The target was an N-acetyltransferase from Brachybacterium.

Target sequence: MRDGARRSAALGAKQGTMIGLVGISVDQENRTGWFFYWLHAAWRGRGLASQAAATVATTALGPVSDAGWGLERLELGHRANNPASGAVARAAGFIHEGTEREKFLIDGERHDVLTYGRLPSDPLPDLLPMGWSTN

Starting binder sequence: MINLVLFLSEEEVKKVLDSLSPEDRILFLFFVDPEKGFKEVKSKEDAKAYLKQFLEMSEFNVEFYYMYKEVKKEYKEKFGKEEQ

The two are predicted to dock like this:
Amino acid sequence: MRDGARRSAALGAKQGTMIGLVGISVDQENRTGWFFYWLHAAWRGRGLASQAAATVATTALGPVSDAGWGLERLELGHRANNPASGAVARAAGFIHEGTEREKFLIDGERHDVLTYGRLPSDPLPDLLPMGWSTN
Amino acid sequence: MINLVLFLSEEEVKKVLDSLSPEDRILFLFFVDPEKGFKEVKSKEDAKAYLKQFLEMSEFNVEFYYMYKEVKKEYKEKFGKEEQ
């Protein structure tokens, strides 16, 4: 996991303030990425994670000739007790692929994980792109 | 206005780090490189707080469960035995 290059984007409410993160753990040899996102609780429920995730995922799956990253598959998962994360995944164009039953042991209980994938050939999500900036 | 900041190089990562508060800087380092993030944590109490935060974040995305496990391993090595 940590052996591959990692690419991240930060969400800011105002210049210089980080309110969340979208990241990809890249497997360069396989041209795949493990996709993750997170928002501070105060900023959830506003569509920001969906918009940011859709923008980064579309860029990551885009061809290098069009400023993309040339990845050929993105993957993500969330614990089943968080349906809001699934809503973000679907809004960002990810397609549900399965359930990894009882994958994690947390505080003496087993937890399911829902899994998703997105391919360059999948339909683009119907969300306006979020802008990029450089500090 | 909310914008994405893309981190493609060490120079871009450094610019982001310089602009962040101390708390956000450490959190960002954990996302980029958990080993480096953990080296910046100086107290046992702060390390426990980050462990709790990553475990809570794992509800949102499984990548944070793996980050939690990595930080837990580093915590054990740095501060001795840790909570189960």

All structures and changes in binding described here were predicted, and none was measured.

The first candidate, L8K+F31M, ranked higher than the starting design and became the template, the design to which further swaps were applied. In the binder's second helix, M31 preserved the phenylalanine's contact with target L21, while the loop residue K8 gave up the leucine's contact with target R7. Binder D24 gained a hydrogen bond to target H40. The contacts did not reveal which swap helped.

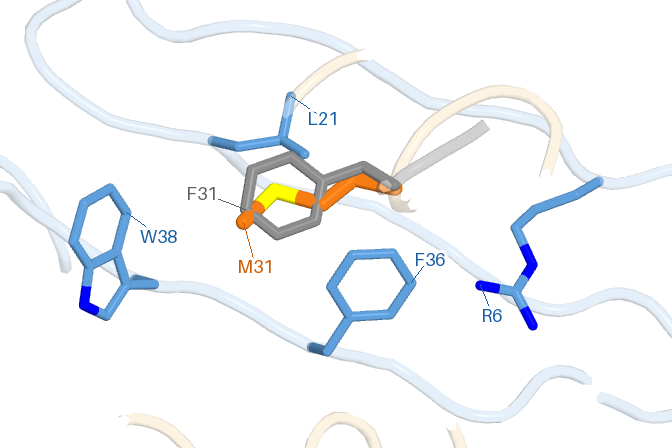
F31M beside target R6, L21, F36 and W38, with the old side chain gray, the new one orange and target residues blue. Only one of the repeated predictions is pictured each time, with dashes for its possible hydrogen bonds; the discussion ignores those that don't recur across predictions.

L55I+E63F+Y65M+M67E was expected to reduce affinity. In the binder's fifth helix, E63 had formed salt bridges with target R2 and R6 and a hydrogen bond with S25. Phenylalanine can supply neither kind of bond, a plausible cost even though the new E67 paired with target R6. M65 stayed against target F104 and I106, while I55 left I106.

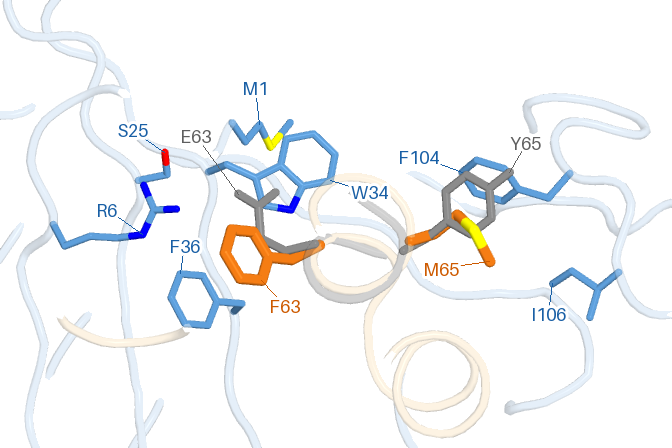
E63F and Y65M with target R6, S25, W34, F36, F104 and I106.

S58T+E59V+F60D was inferior by the score. The new loop aspartate traded contact with target W38 for a salt bridge to R79 and a hydrogen bond to N82. Just before it, T58 lost the serine's hydrogen bond to target R79, and V59 had no stable contact. These losses may have outweighed the new bonds.

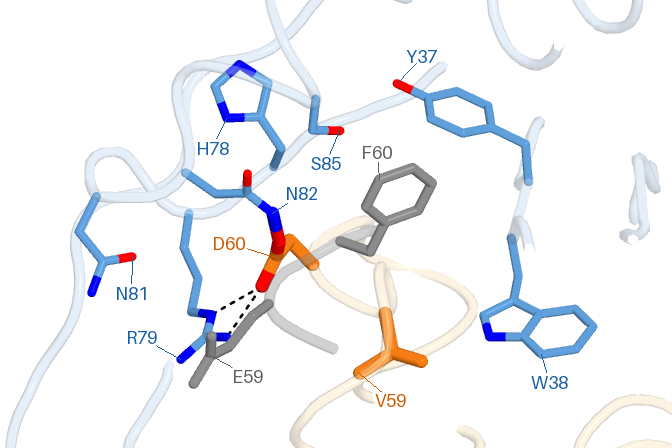
F60D and E59V near target W38, R79, N82 and S85.

N3Y+E12Q+L27F+S58E also ranked lower. Y3, in the binder's strand, retained its backbone bond to target G12, and F27 still lay against target W38. E58 exchanged a hydrogen bond with target R79 for a salt bridge with R44, and binder L55 and E59 lost their packing against the target. No single cause stood out.

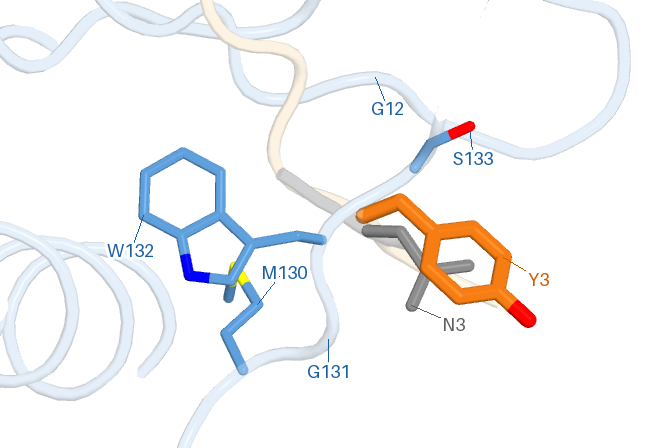
N3Y beside target G12, G131 and S133.

E59D+Y65I was computed to be roughly neutral, and the template was retained. D59 made a salt bridge with target R79, but binder S58 lost its bond to that arginine. I65 covered target F104 and I106 as tyrosine had, suggesting that this nonpolar patch did not strictly require an aromatic ring.

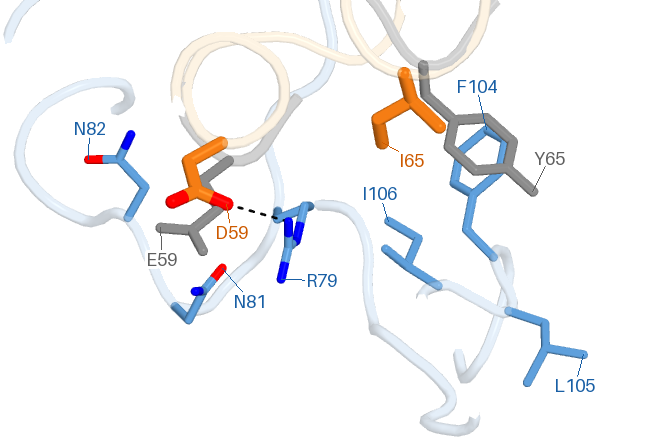
E59D and Y65I with target R79, N82, F104 and I106.

L6P+F7M+F60D+M67I was computed to be favorable and became the template. At the end of the binder's strand, P6 kept contact with target W132, while M7 spread along target S8, A9 and A10 and made a backbone bond to S8. D60 hydrogen-bonded to target N82, and I67 withdrew from target F36. The flexible methionine may have suited the strand pairing. F60D had now appeared in both a gain and a loss, so its own contribution was unresolved.

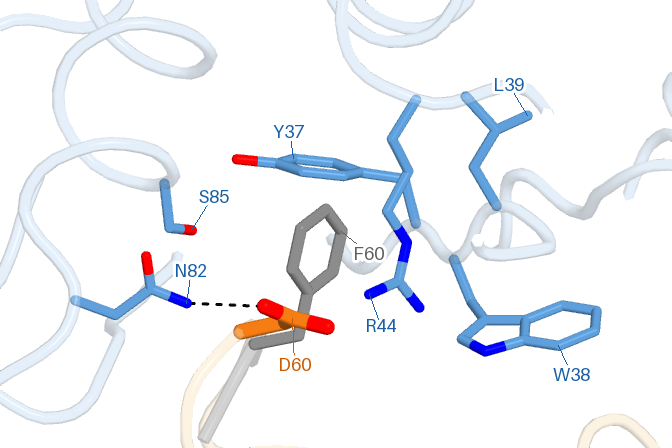
F60D among target Y37, W38, N82 and S85.

For L4K+S58R+F64Y, the score was far inferior, and the complex could not be modelled reliably. In the template, binder L4 occupied a largely hydrophobic pocket formed by target A9, L11, T55, V56, M130 and W132. Burying a lysine's charge there would be costly. That was a likely explanation, although the other swaps also altered interface residues.

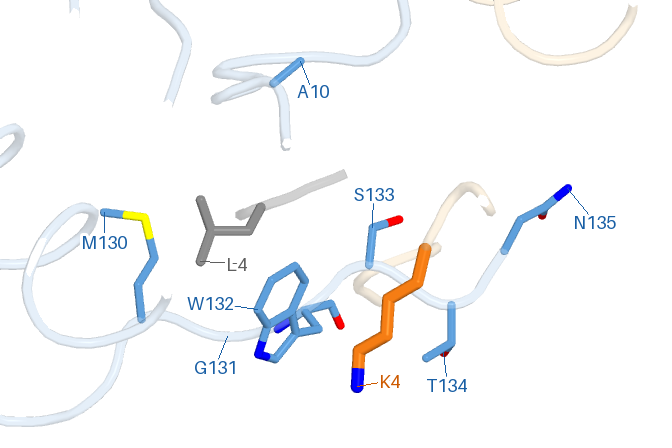
L4K, laid onto the earlier design's pose, near target A10, M130 and W132.

L4V+I67Q ranked much lower. Valine maintained the backbone bonds to target G131 and S133 but no longer reached A9, L11, T55 or V56. Binder position 67 was marginal to the interface both before and after, so the shorter side chain probably left the pocket underfilled.

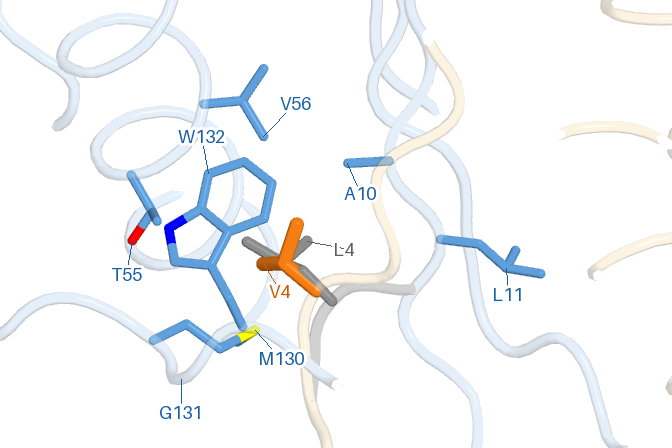
L4V with target L11, T55, V56, M130 and W132.

K8R+E59K was expected to enhance affinity, and both swaps were carried forward. Binder K8 had sat close to the like charge of target R7, whereas R8 contacted only W69 in this model. K59 added a backbone hydrogen bond with target R79, and binder D60 gained a bond to target S85. The added bonds may have mattered more than the positive charge introduced beside R79.

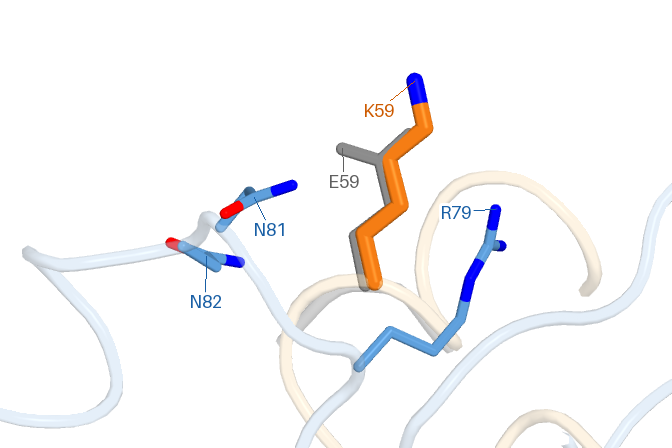
E59K next to target R79, N81 and N82.

M1F+D60P+Y65F was computed to be unfavorable. Proline could not reproduce the aspartate's side-chain hydrogen bonds to target N82 and S85, and neighboring binder S58 and K59 also lost bonds. F1 remained peripheral and F65 kept the tyrosine's partners, making the disturbed loop the likeliest cause.

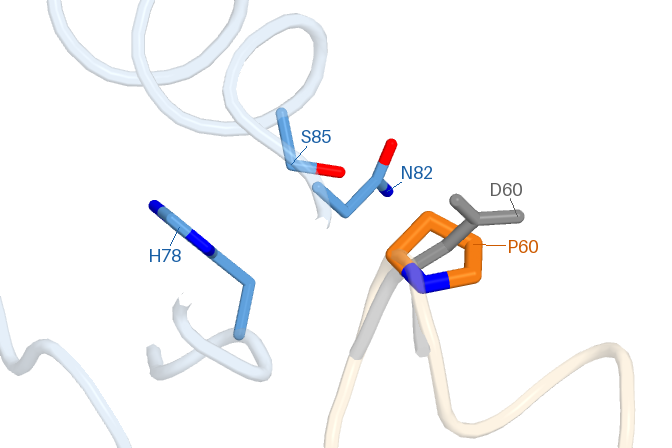
D60P beside target H78, N82 and S85.

V5F+V16G+D33H+E63Q was expected to reduce affinity sharply. Q63 retained the hydrogen bond to target S25 but lost the salt bridge to R2. The bulkier F5 shifted its backbone bond from target L11 to A10. Binder positions 16 and 33 made little or no contact, though glycine might have destabilized the first helix. Several costs could have combined.

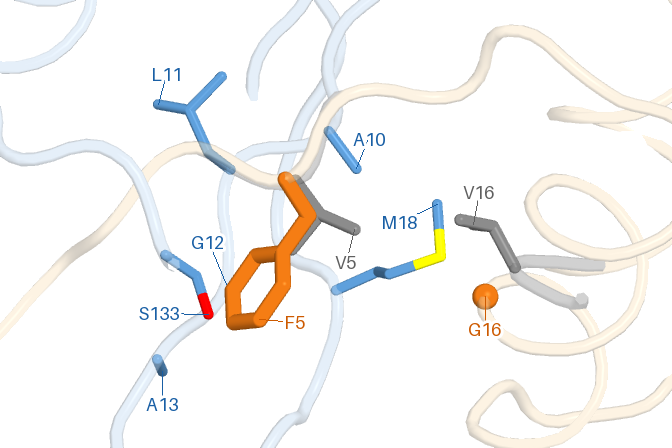
V5F and V16G near target A10, L11, G12, M18 and S133.

L4V+F64A ranked far below the template. Valine again fell short of target T55 and V56, while alanine abandoned the phenylalanine's contacts with target F36, Y37 and W38. Nonpolar surface was thus removed at two separate sites, and either could have contributed.

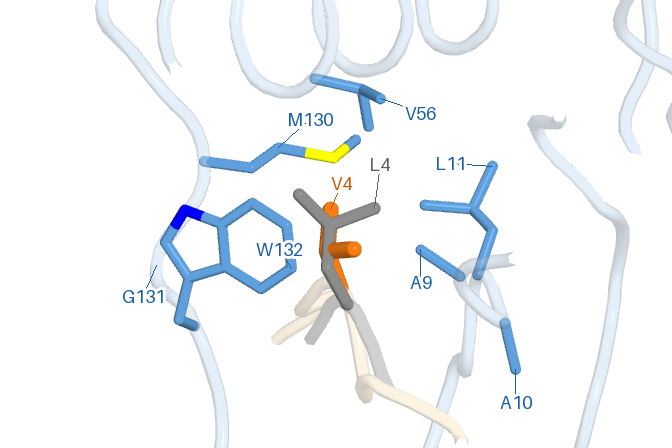
L4V among target A10, L11, V56, M130 and W132.

By the score, N3S+V32Q+D60H+Y65W was inferior. H60 lacked the aspartate's side-chain bonds to target N82 and S85, as proline had, and binder K59 lost its backbone bond to target R79. S3 lost contact with target G131, Q32 remained marginal, and W65 found no new partners. The result was consistent with a preference for aspartate in this loop.

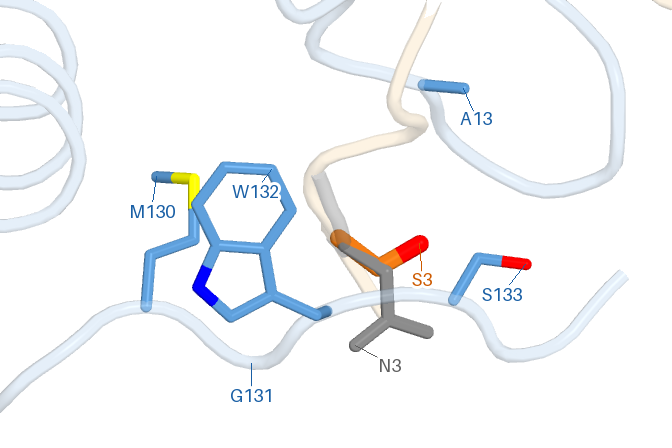
N3S near target A13, G131 and S133.

L27D+F28Y was computed to be strongly unfavorable. In the binder's second helix, L27 had rested against target W38, whereas aspartate only grazed M18, W38 and H40. Y28 kept contact with target M18 and added L21 and a hydrogen bond to S8. An unpaired charge beside a mostly nonpolar surface was the more probable liability.

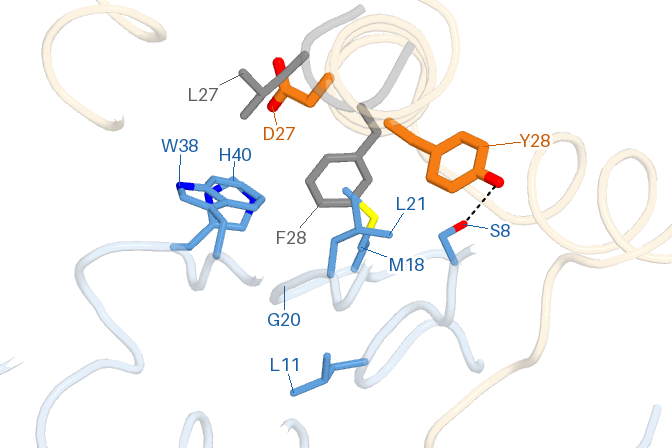
F28Y and L27D with target S8, M18, L21, W38 and H40.

A large reduction in affinity was expected for P6E+E10K+L20F+Y65E. E6 and E65 formed salt bridges with target R7 and R79, respectively, while F20 stayed on target M18 and K10 remained outside the interface. However, the glutamates also lay against hydrophobic groups, target W132 for E6 and F104 and I106 for E65. The cost of stripping water from these charges may have exceeded the value of their pairing.

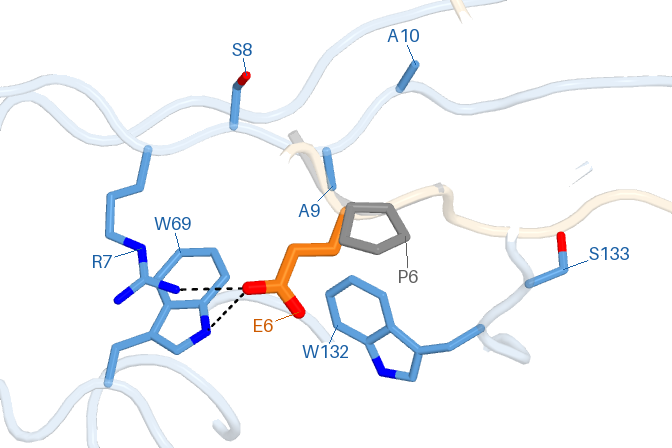
P6E beside target R7, W69 and W132.

V13I+N61Q+F64L ranked higher and became the template. The longer Q61 moved its hydrogen bond from the backbone of target F35 to that of Y37 and lay against Y37. L64 retained only F36 of the phenylalanine's target partners, and I13 made no lasting contact. Glutamine and leucine may have fitted this target strand better together, although neither was tested alone.

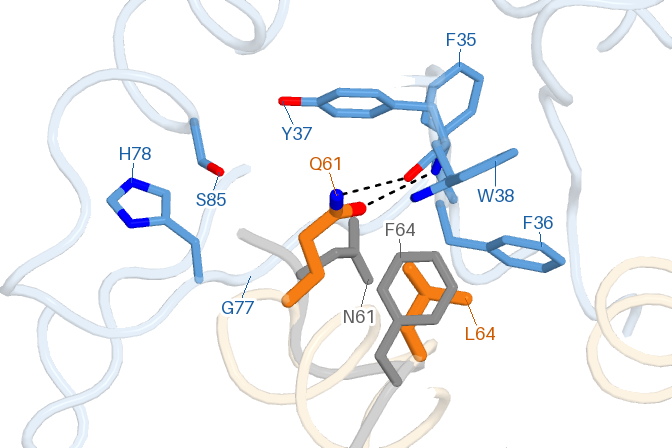
N61Q and F64L along target F35, F36, Y37 and W38.

V5T+M31Q was far inferior by the score. T5 kept its backbone bond to target A10 but lost contact with M18. Q31 gained hydrogen bonds to target R6 and W38 but left L21. Both swaps put polar groups in place of nonpolar ones, and the new bonds apparently did not compensate.

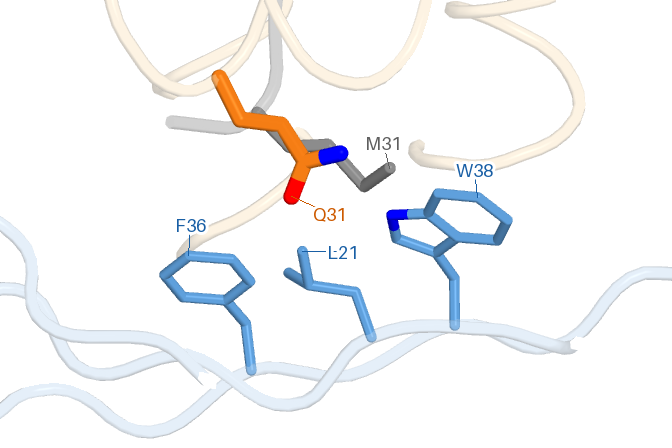
M31Q with target L21, F36 and W38.

L4V+M7F ranked much lower. V4 lost most of the pocket, along with the backbone bonds to target G131 and S133. F7 shifted its backbone bond from target S8 to A9 and lost the methionine's contacts with A10 and L21. Although never isolated, L4V accompanied a large predicted loss with each of its different companions.

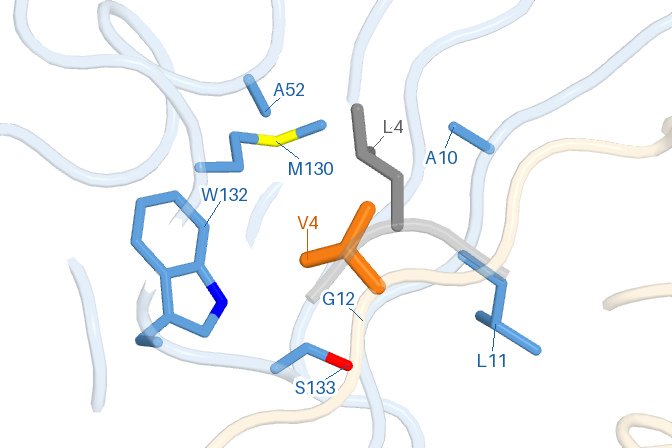
L4V near target A10, L11, M130, W132 and S133.

The best design was therefore the template produced by V13I+N61Q+F64L. It ranked far above the start, had a confidently predicted interface, and carried L6P+F7M+L8R+V13I+F31M+E59K+F60D+N61Q+F64L+M67I.

Final binder sequence: MINLVPMRSEEEIKKVLDSLSPEDRILFLFMVDPEKGFKEVKSKEDAKAYLKQFLEMSKDQVELYYIYKEVKKEYKEKFGKEEQ

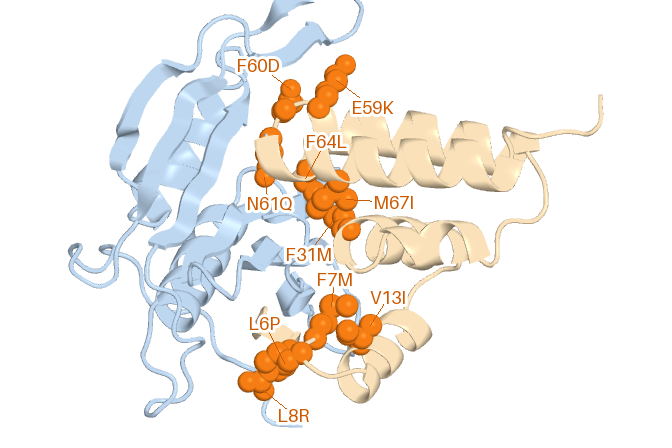
The final complex, with the target pale blue, the binder pale orange and side chains that differ from the start as orange spheres.

The predictions favored a binder whose opening strand paired through its backbone with target S8, A10, G12, G131 and S133, while L4 filled the hydrophobic pocket between target L11, V56 and W132. Nonpolar side chains were preferred around it: valine at binder position 5 and methionine at 7, with F28 and M31 covering target L21 and W38.

Further along the binder, the predictions favored polar groups with specific partners: D60 near target R79 and N82, Q61 at the backbone of target Y37, and E63 beside target R2 and S25. Hydrophobic residues flanked them, with binder V62 on target F104 and V113, L64 on F36, and tyrosine or possibly isoleucine at 65 on F104 and I106.

Since swaps were always combined, these preferences remained inferences. The changes to avoid, by the predictions, were shortening or charging L4, removing the carboxylates at binder positions 60 and 63, and placing charged or polar groups against the nonpolar patches at 5, 6, 27, 31 and 65, even where a new salt bridge or hydrogen bond resulted.